How does a binder cover exposed hydrocarbon without stranding the polar groups around it? That is the problem at this largely helical site, where leucines and phenylalanines lie among serines, glutamines and charged residues. The target is a putative NTP-binding protein from Chromatiaceae that contains a STAS domain, and the binder is a nanobody.

Target sequence: MTTDQPTPSADTLVYEGEMTIYSAAANFQRLKEVLDQRSPIHLDLSQVTEIDSAGLQLLLFAQSEADAHGLAFSIASVSETVDDMLNMLFLKRTFGVPTPAQPEAST

Starting nanobody: QVQLVESGGGLVQAGDSLRLSCAASGRTFDILLMGWFRQAPGKERERVASIIAISGSTDYADSVKGRFTISRDNAKRTLYLQMNTLKPEDTAVYYCAATLIDLEQYWGQGTQVTVSS

Backbone model:
């Protein structure tokens, strides 16, 4: 029987644990493989427990490269740690990350 | 260390245009993103526009979209805000901000924009 398994959401990059200077080479290598295939970039950051400037720069690079190649870019979900950093830097809208529903936050 | 100095504010009439400048000096090659913020009397500071240094990608507050344009001249290390079709509601002190690769944020001293009816 030929293995005919459904492909999970192709091109979804799931990052877990650290997105930091210490993991930067591995994180970049995974992204580069997706970019080399000219596939849409869809990130799942829900399991990211730590992020620093290197992690942020990877996200900025991914978006920039997708735009340059006319590819779709999205971040499907983020951990609280990632959400906090993006909110502090005013980047949630830039990356299209949903703001949690808090109808009283602006009052 | 980055120093930011805004200029170009002033008193104008509704419908007029102004162009704000923010001269950046110091370790400017470390800038990840820059933006314009504003604060009207008695209100909280709000983001007006931002630009990502590496990609040039921009984002705007809904209240200024279509009227304001943020841009950056890398050679002069200057951030601009072109403000067209100004309204009295745009009256505020406008601040330039930069976030560097170490995630430190730097702010200018601000420039006053006043739009009279």

All structures and changes in binding described here are computed, and none is measured. Residues are numbered sequentially along each chain, without antibody-specific numbering. Each variant is compared with the parent, the best design up to that point.

What happens with phenylalanine in place of Ile54 and serine in place of Asp59, both in the binder's CDR2? Ile54 grazes the target's Leu60, while Asp59 forms a salt bridge with its Arg93. The pair is computed to be unfavorable, and the variant cannot be placed reliably. Lost charge pairing or added bulk could be responsible, but the two cannot be separated here.

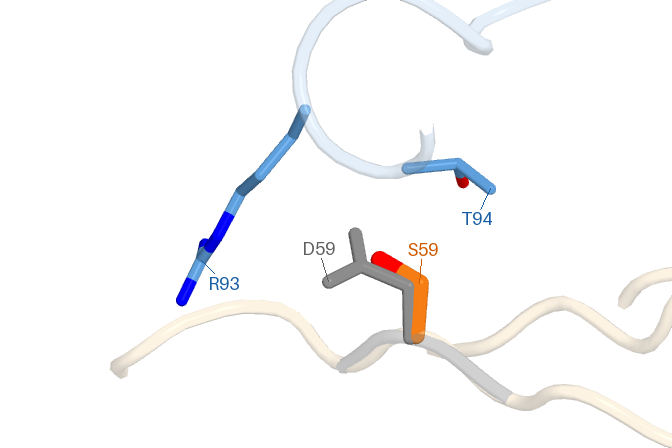
Serine in place of Asp59, overlaid on the parent's pose near Arg93 and Thr94, with the old side chain gray, the new one orange and target residues blue. In every panel, a dashed line is a polar contact in that particular model; the text counts only contacts that most of the models share.

How does phenylalanine fare in place of Leu32? This CDR1 leucine rests against the target's Gln57. The substitution is expected to reduce affinity, and the binding mode becomes uncertain. Both side chains are hydrophobic, so the flat, rigid ring may simply be a poorer shape for this spot.

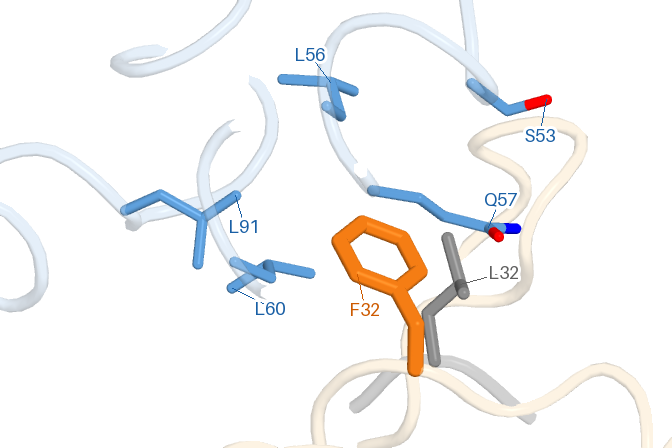
Phenylalanine in place of Leu32, near the target's Leu56, Gln57 and Leu60.

What about methionine in place of Asp59, as a single change? The aspartate lies against the target's Arg93 and pairs with its charge. This is computed to be unfavorable, with no dependable pose. Methionine could pack along an arginine but cannot form a salt bridge, and neither can the serine tried earlier, which suggests that the negative charge matters.

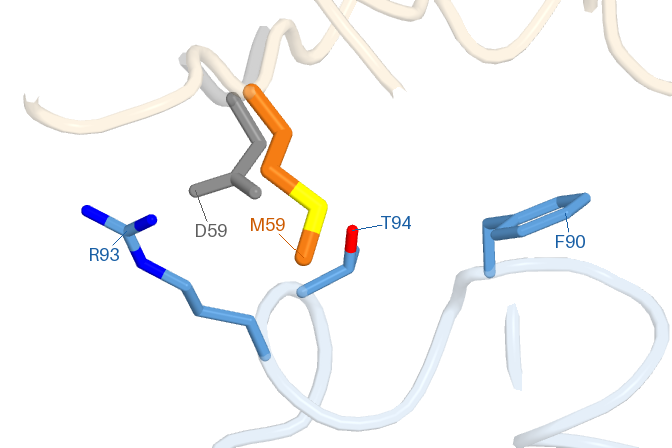
Methionine in place of Asp59, near the target's Phe90, Arg93 and Thr94.

What follows from alanine in place of Ser50? This CDR2 serine only brushes the target's Thr94. The variant is expected to have reduced affinity, and its placement is unresolved. So faint a contact hardly explains the result, though the lost hydroxyl might help organize the binder itself.

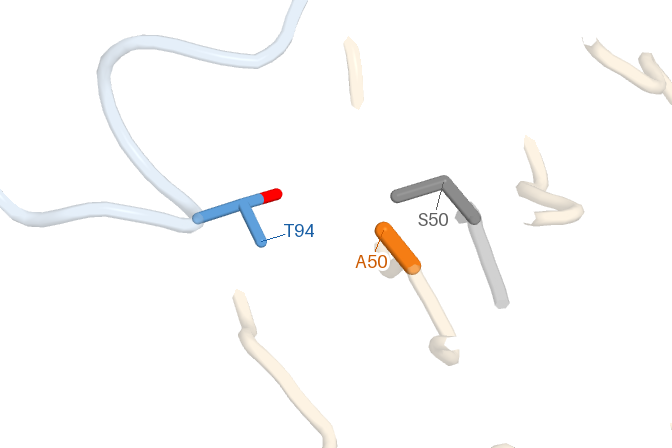
Alanine in place of Ser50, beside the target's Thr94.

How does the binder respond to valine in place of Asp102? In CDR3, this aspartate makes marginal contact with the target's Ser53. The substitution is computed to be unfavorable, and no trustworthy complex emerges. It may disturb the loop, where neighboring Ile101 makes a backbone hydrogen bond to that same serine.

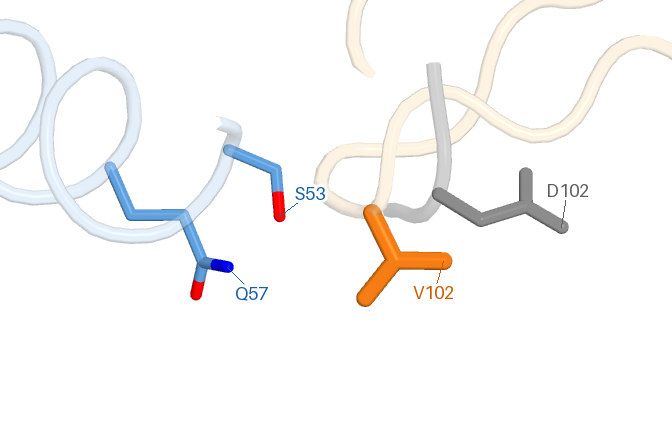
Valine in place of Asp102, near the target's Ser53 and Gln57.

What does histidine do in place of Leu32? The binder's leucine again starts out against the target's Gln57. Affinity is expected to fall, and the pose is in doubt. Histidine can hydrogen-bond with glutamine in principle, but like phenylalanine it replaces a branched aliphatic group with a ring that may fit less well.

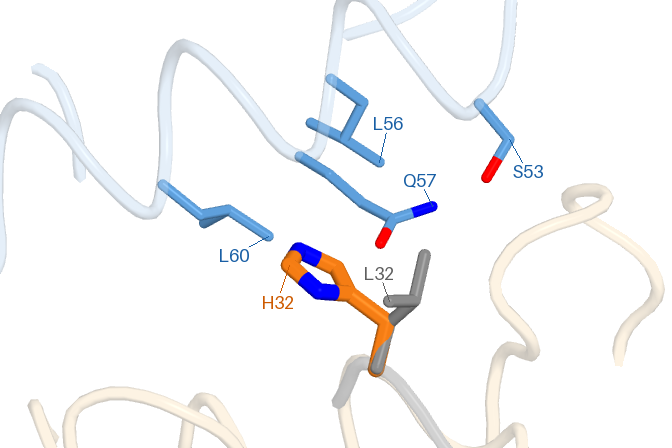
Histidine in place of Leu32, overlaid on the parent's pose near the target's Gln57 and Leu60.

What is the effect of threonine in place of Gln105? This CDR3 glutamine skims the target's Met88, Leu89 and Phe90. The change is computed to be favorable, and the variant becomes the parent. Thr105 has no persistent contact with the target, so new packing does not explain the gain. Withdrawing a long polar side chain from a hydrophobic patch is one possible reason.

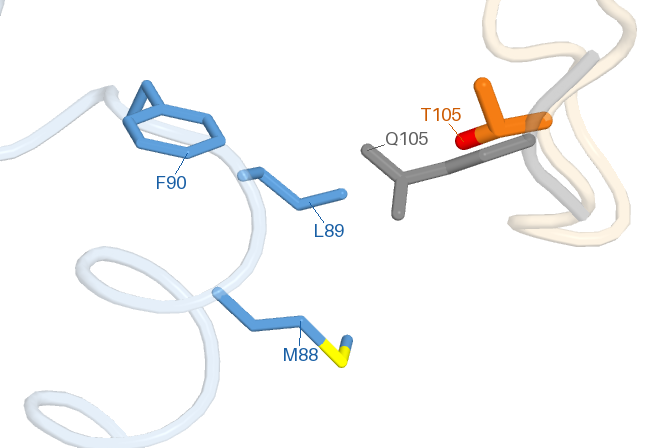
Threonine in place of Gln105, near the target's Met88, Leu89 and Phe90.

How does leucine behave in place of Thr99? In the current parent, this CDR3 threonine lightly touches the target's Leu89. The substitution is expected to reduce affinity sharply, leaving no convincing pose. Pairing two leucines looks reasonable, but the larger side chain may lack room, or the loop may depend on threonine's shape and hydroxyl.

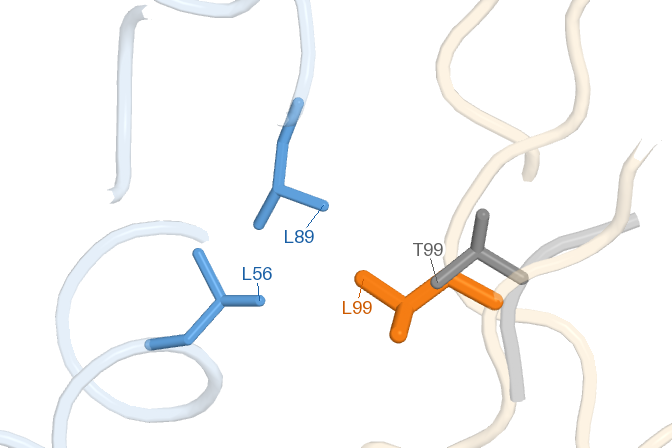
Leucine in place of Thr99, near the target's Leu56 and Leu89.

What comes of isoleucine in place of Ser57? This CDR2 serine just reaches the target's Thr94. The substitution is computed to be strongly favorable and joins Thr105 in the parent. Ile57 packs against the target's Gln63 and Asp67, probably covering surface that serine is too short to reach. Even polar residues have methylene groups to pack against.

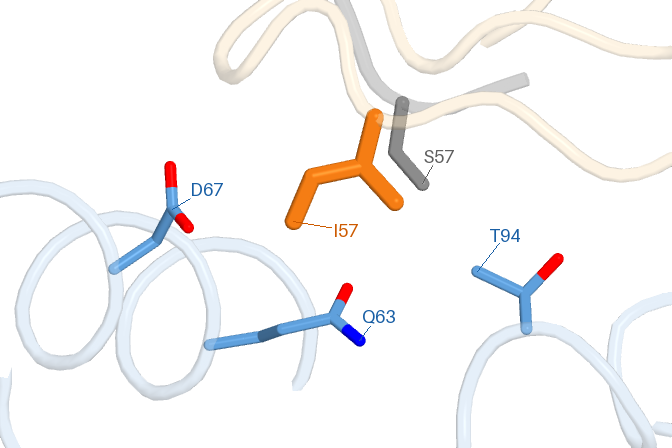
Isoleucine in place of Ser57, near the target's Gln63, Asp67 and Thr94.

What happens when CDR2 takes valine in place of Ile52 and arginine in place of Ile57? Ile52 contacts the target's Leu60 and Thr94, and Ile57 its Gln63 and Asp67. Together, the substitutions are expected to enhance affinity, and both carry forward. Val52 keeps only Leu60, while Arg57 packs against Gln63 and Thr94 and forms a salt bridge with Asp67. The binder's Ile54 also gains contact with the target's Phe61. Arginine's combination of reach and charge is an attractive explanation, but neither substitution is tested alone.

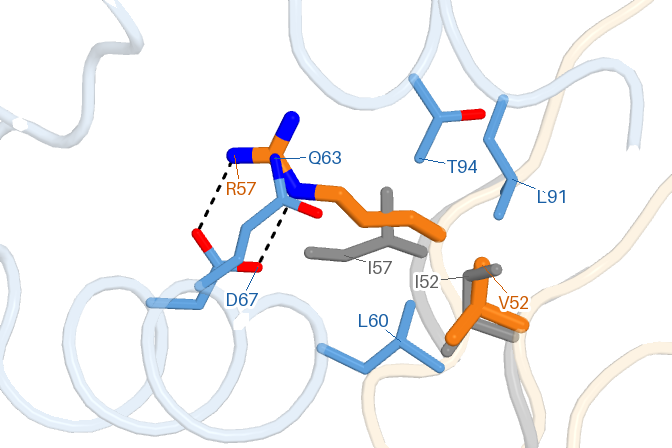
Valine in place of Ile52 and arginine in place of Ile57, near the target's Leu60, Gln63, Asp67 and Thr94.

How does asparagine fare in place of Ser55? This CDR2 serine sits against the target's Ser64. The variant is computed to be strongly unfavorable. Asn55 keeps that contact and adds a hydrogen bond to the target's Gln63, but the binder's Leu32 loses its packing on the target's Leu60. The larger residue may shift the binder, so that a local hydrogen bond costs hydrophobic contact elsewhere.

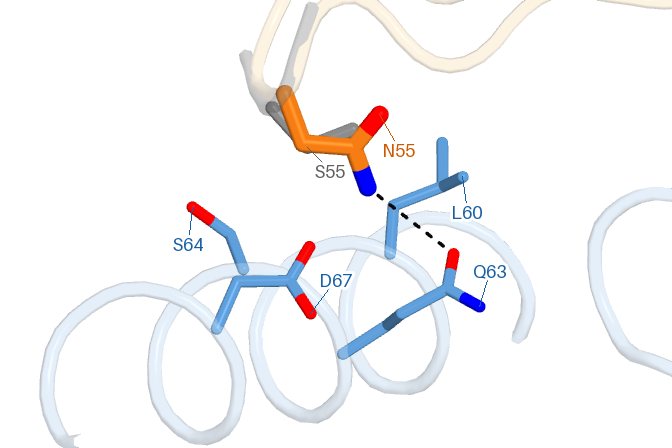
Asparagine in place of Ser55, near the target's Leu60, Gln63 and Ser64.

What about serine in place of Leu32? In this parent, the leucine packs against both Gln57 and Leu60 of the target. Affinity is expected to drop steeply, and the binder finds no well-defined position. Serine is probably too short and polar to cover what leucine does.

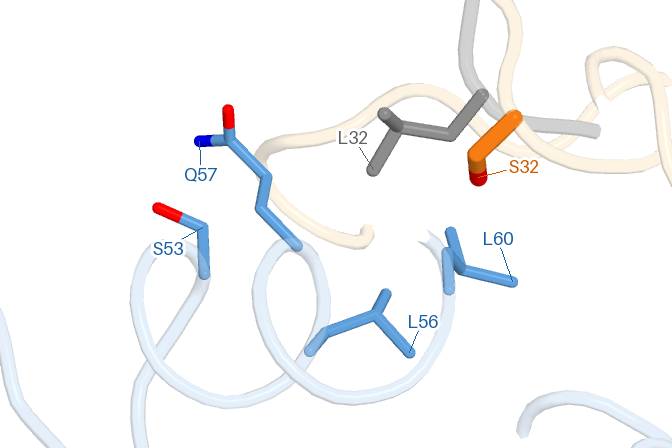
Serine in place of Leu32, near the target's Gln57 and Leu60.

And tyrosine in place of Leu32, the binder's contact with the target's Gln57 and Leu60? This is computed to be highly unfavorable, again without a credible pose. Alongside phenylalanine and histidine, it suggests that rings suit the position poorly, whatever their polarity.

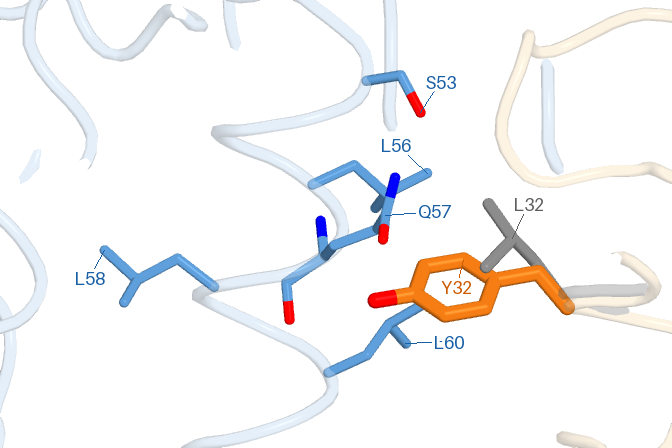
Tyrosine in place of Leu32, overlaid on the parent's pose near the target's Leu56, Gln57 and Leu60.

What does tryptophan do in place of Ser55, which lies against the target's Ser64? The substitution is expected to reduce affinity greatly, and the arrangement of the complex is unclear. Asparagine and tryptophan differ in chemistry but both exceed serine in size, pointing to limited space against this helix.

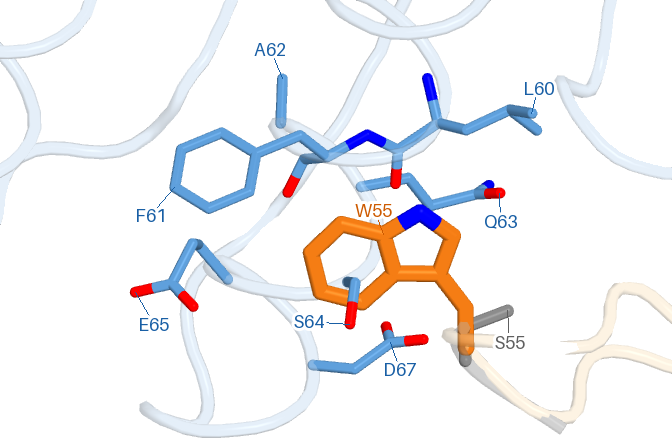
Tryptophan in place of Ser55, overlaid on the parent's pose near the target's Leu60, Gln63 and Ser64.

How does histidine fare in place of Leu103? This CDR3 leucine packs against the target's Ser53. The change is computed to be very unfavorable, and no reliable docking results. Although its partner is a serine, the surroundings include the target's Leu56, Met85 and Leu89, which may favor a nonpolar side chain.

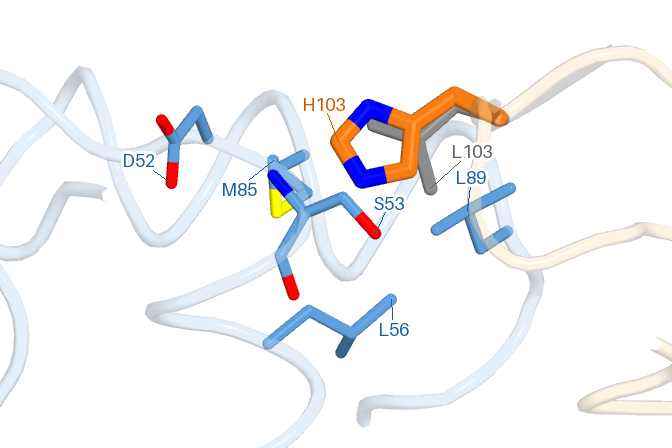
Histidine in place of Leu103, overlaid on the parent's pose near the target's Ser53, Leu56, Met85 and Leu89.

What follows from combining isoleucine in place of Leu32 with asparagine in place of Leu103? The first leucine contacts the target's Gln57 and Leu60, and the second its Ser53. The pair is expected to reduce affinity substantially, with the pose left undetermined. Isoleucine moves a branch point and asparagine adds polarity. Either could spoil packing, so neither can be blamed individually.

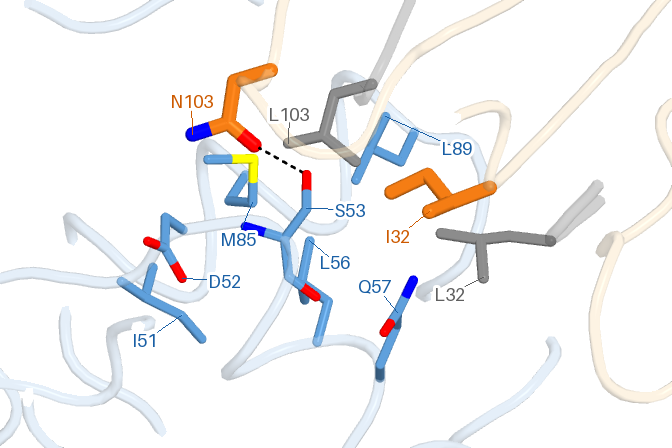
Isoleucine in place of Leu32 and asparagine in place of Leu103, near the target's Ser53, Leu56, Gln57 and Leu89.

What is the effect of lysine in place of Ser50? In the current parent, this serine has no lasting contact with the target. The substitution is computed to be strongly unfavorable. Lys50 reaches the target's Phe90 and Leu91 and hydrogen-bonds to its Thr94, while the binder's Val52 loses contact with the target's Leu60. Burying a charge beside hydrophobic residues may be costly. Since alanine also scores poorly, serine's small size and hydroxyl may both matter.

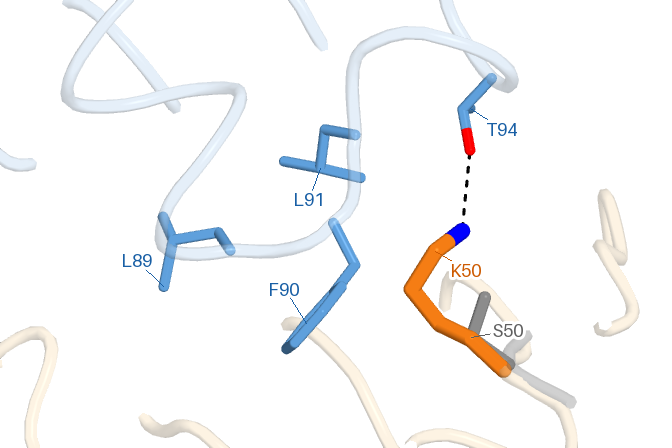
Lysine in place of Ser50, near the target's Phe90, Leu91 and Thr94.

How does glutamine behave in place of Leu32, which rests on the target's Gln57 and Leu60? A large reduction in affinity is expected, and the variant has no secure pose. Glutamine is close to leucine in size, but its amide is probably a poor partner for Leu60. Across the substitutions here, both shape and hydrophobicity appear to count.

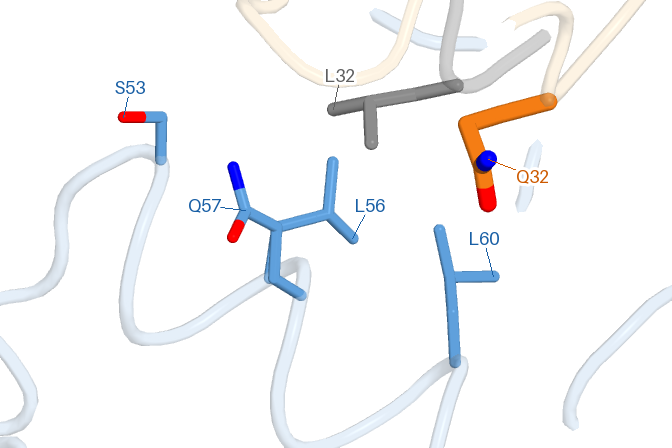
Glutamine in place of Leu32, near the target's Gln57 and Leu60.

The best design overall has valine in place of Ile52, arginine in place of Ser57 and threonine in place of Gln105. It is computed to be much more favorable than the starting nanobody, and its interface is predicted with confidence.

Final nanobody: QVQLVESGGGLVQAGDSLRLSCAASGRTFDILLMGWFRQAPGKERERVASIVAISGRTDYADSVKGRFTISRDNAKRTLYLQMNTLKPEDTAVYYCAATLIDLETYWGQGTQVTVSS

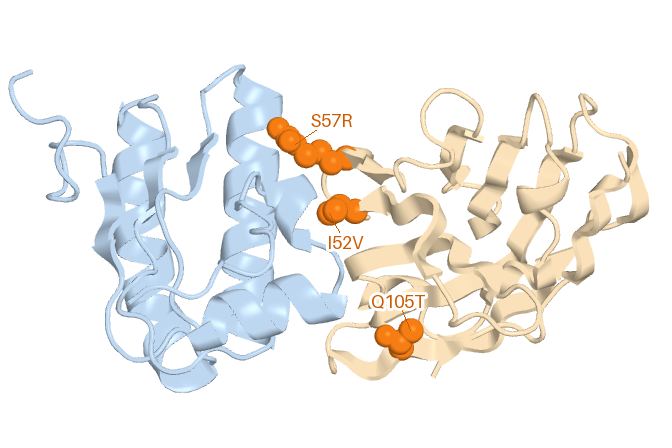
The whole final complex, with the target pale blue, the binder pale orange and the side chains that differ from the start as orange spheres.

For this target, the predictions favor aliphatic packing supported by complementary charges. The binder's Leu32, Val52 and Ile54 gather around the target's Leu60, with leucine preferred over every alternative tried at 32. The binder's Leu33 covers the target's Leu89 and Leu91, and its Phe37 and Arg47 meet Phe90, though these three binder residues are never varied. At the target's Ser53, the favored arrangement is a backbone hydrogen bond from the binder's Ile101 and packing from its Leu103.

The target's Arg93 appears to want an acidic residue at binder position 59, and it also pairs with the binder's Asp62 and hydrogen-bonds to the Tyr60 backbone. Binder position 57 does best with a side chain long enough to reach the target's Gln63 and Asp67, with arginine in the best combination. The predictions also favor retaining the binder's Ser50, Ser55, Thr99 and Asp102, and using threonine at 105. They argue against rings or polar groups at 32, extra bulk at 55 or 99, polar replacements at 103, and new hydrogen bonds gained at the expense of packing on the target's Leu60.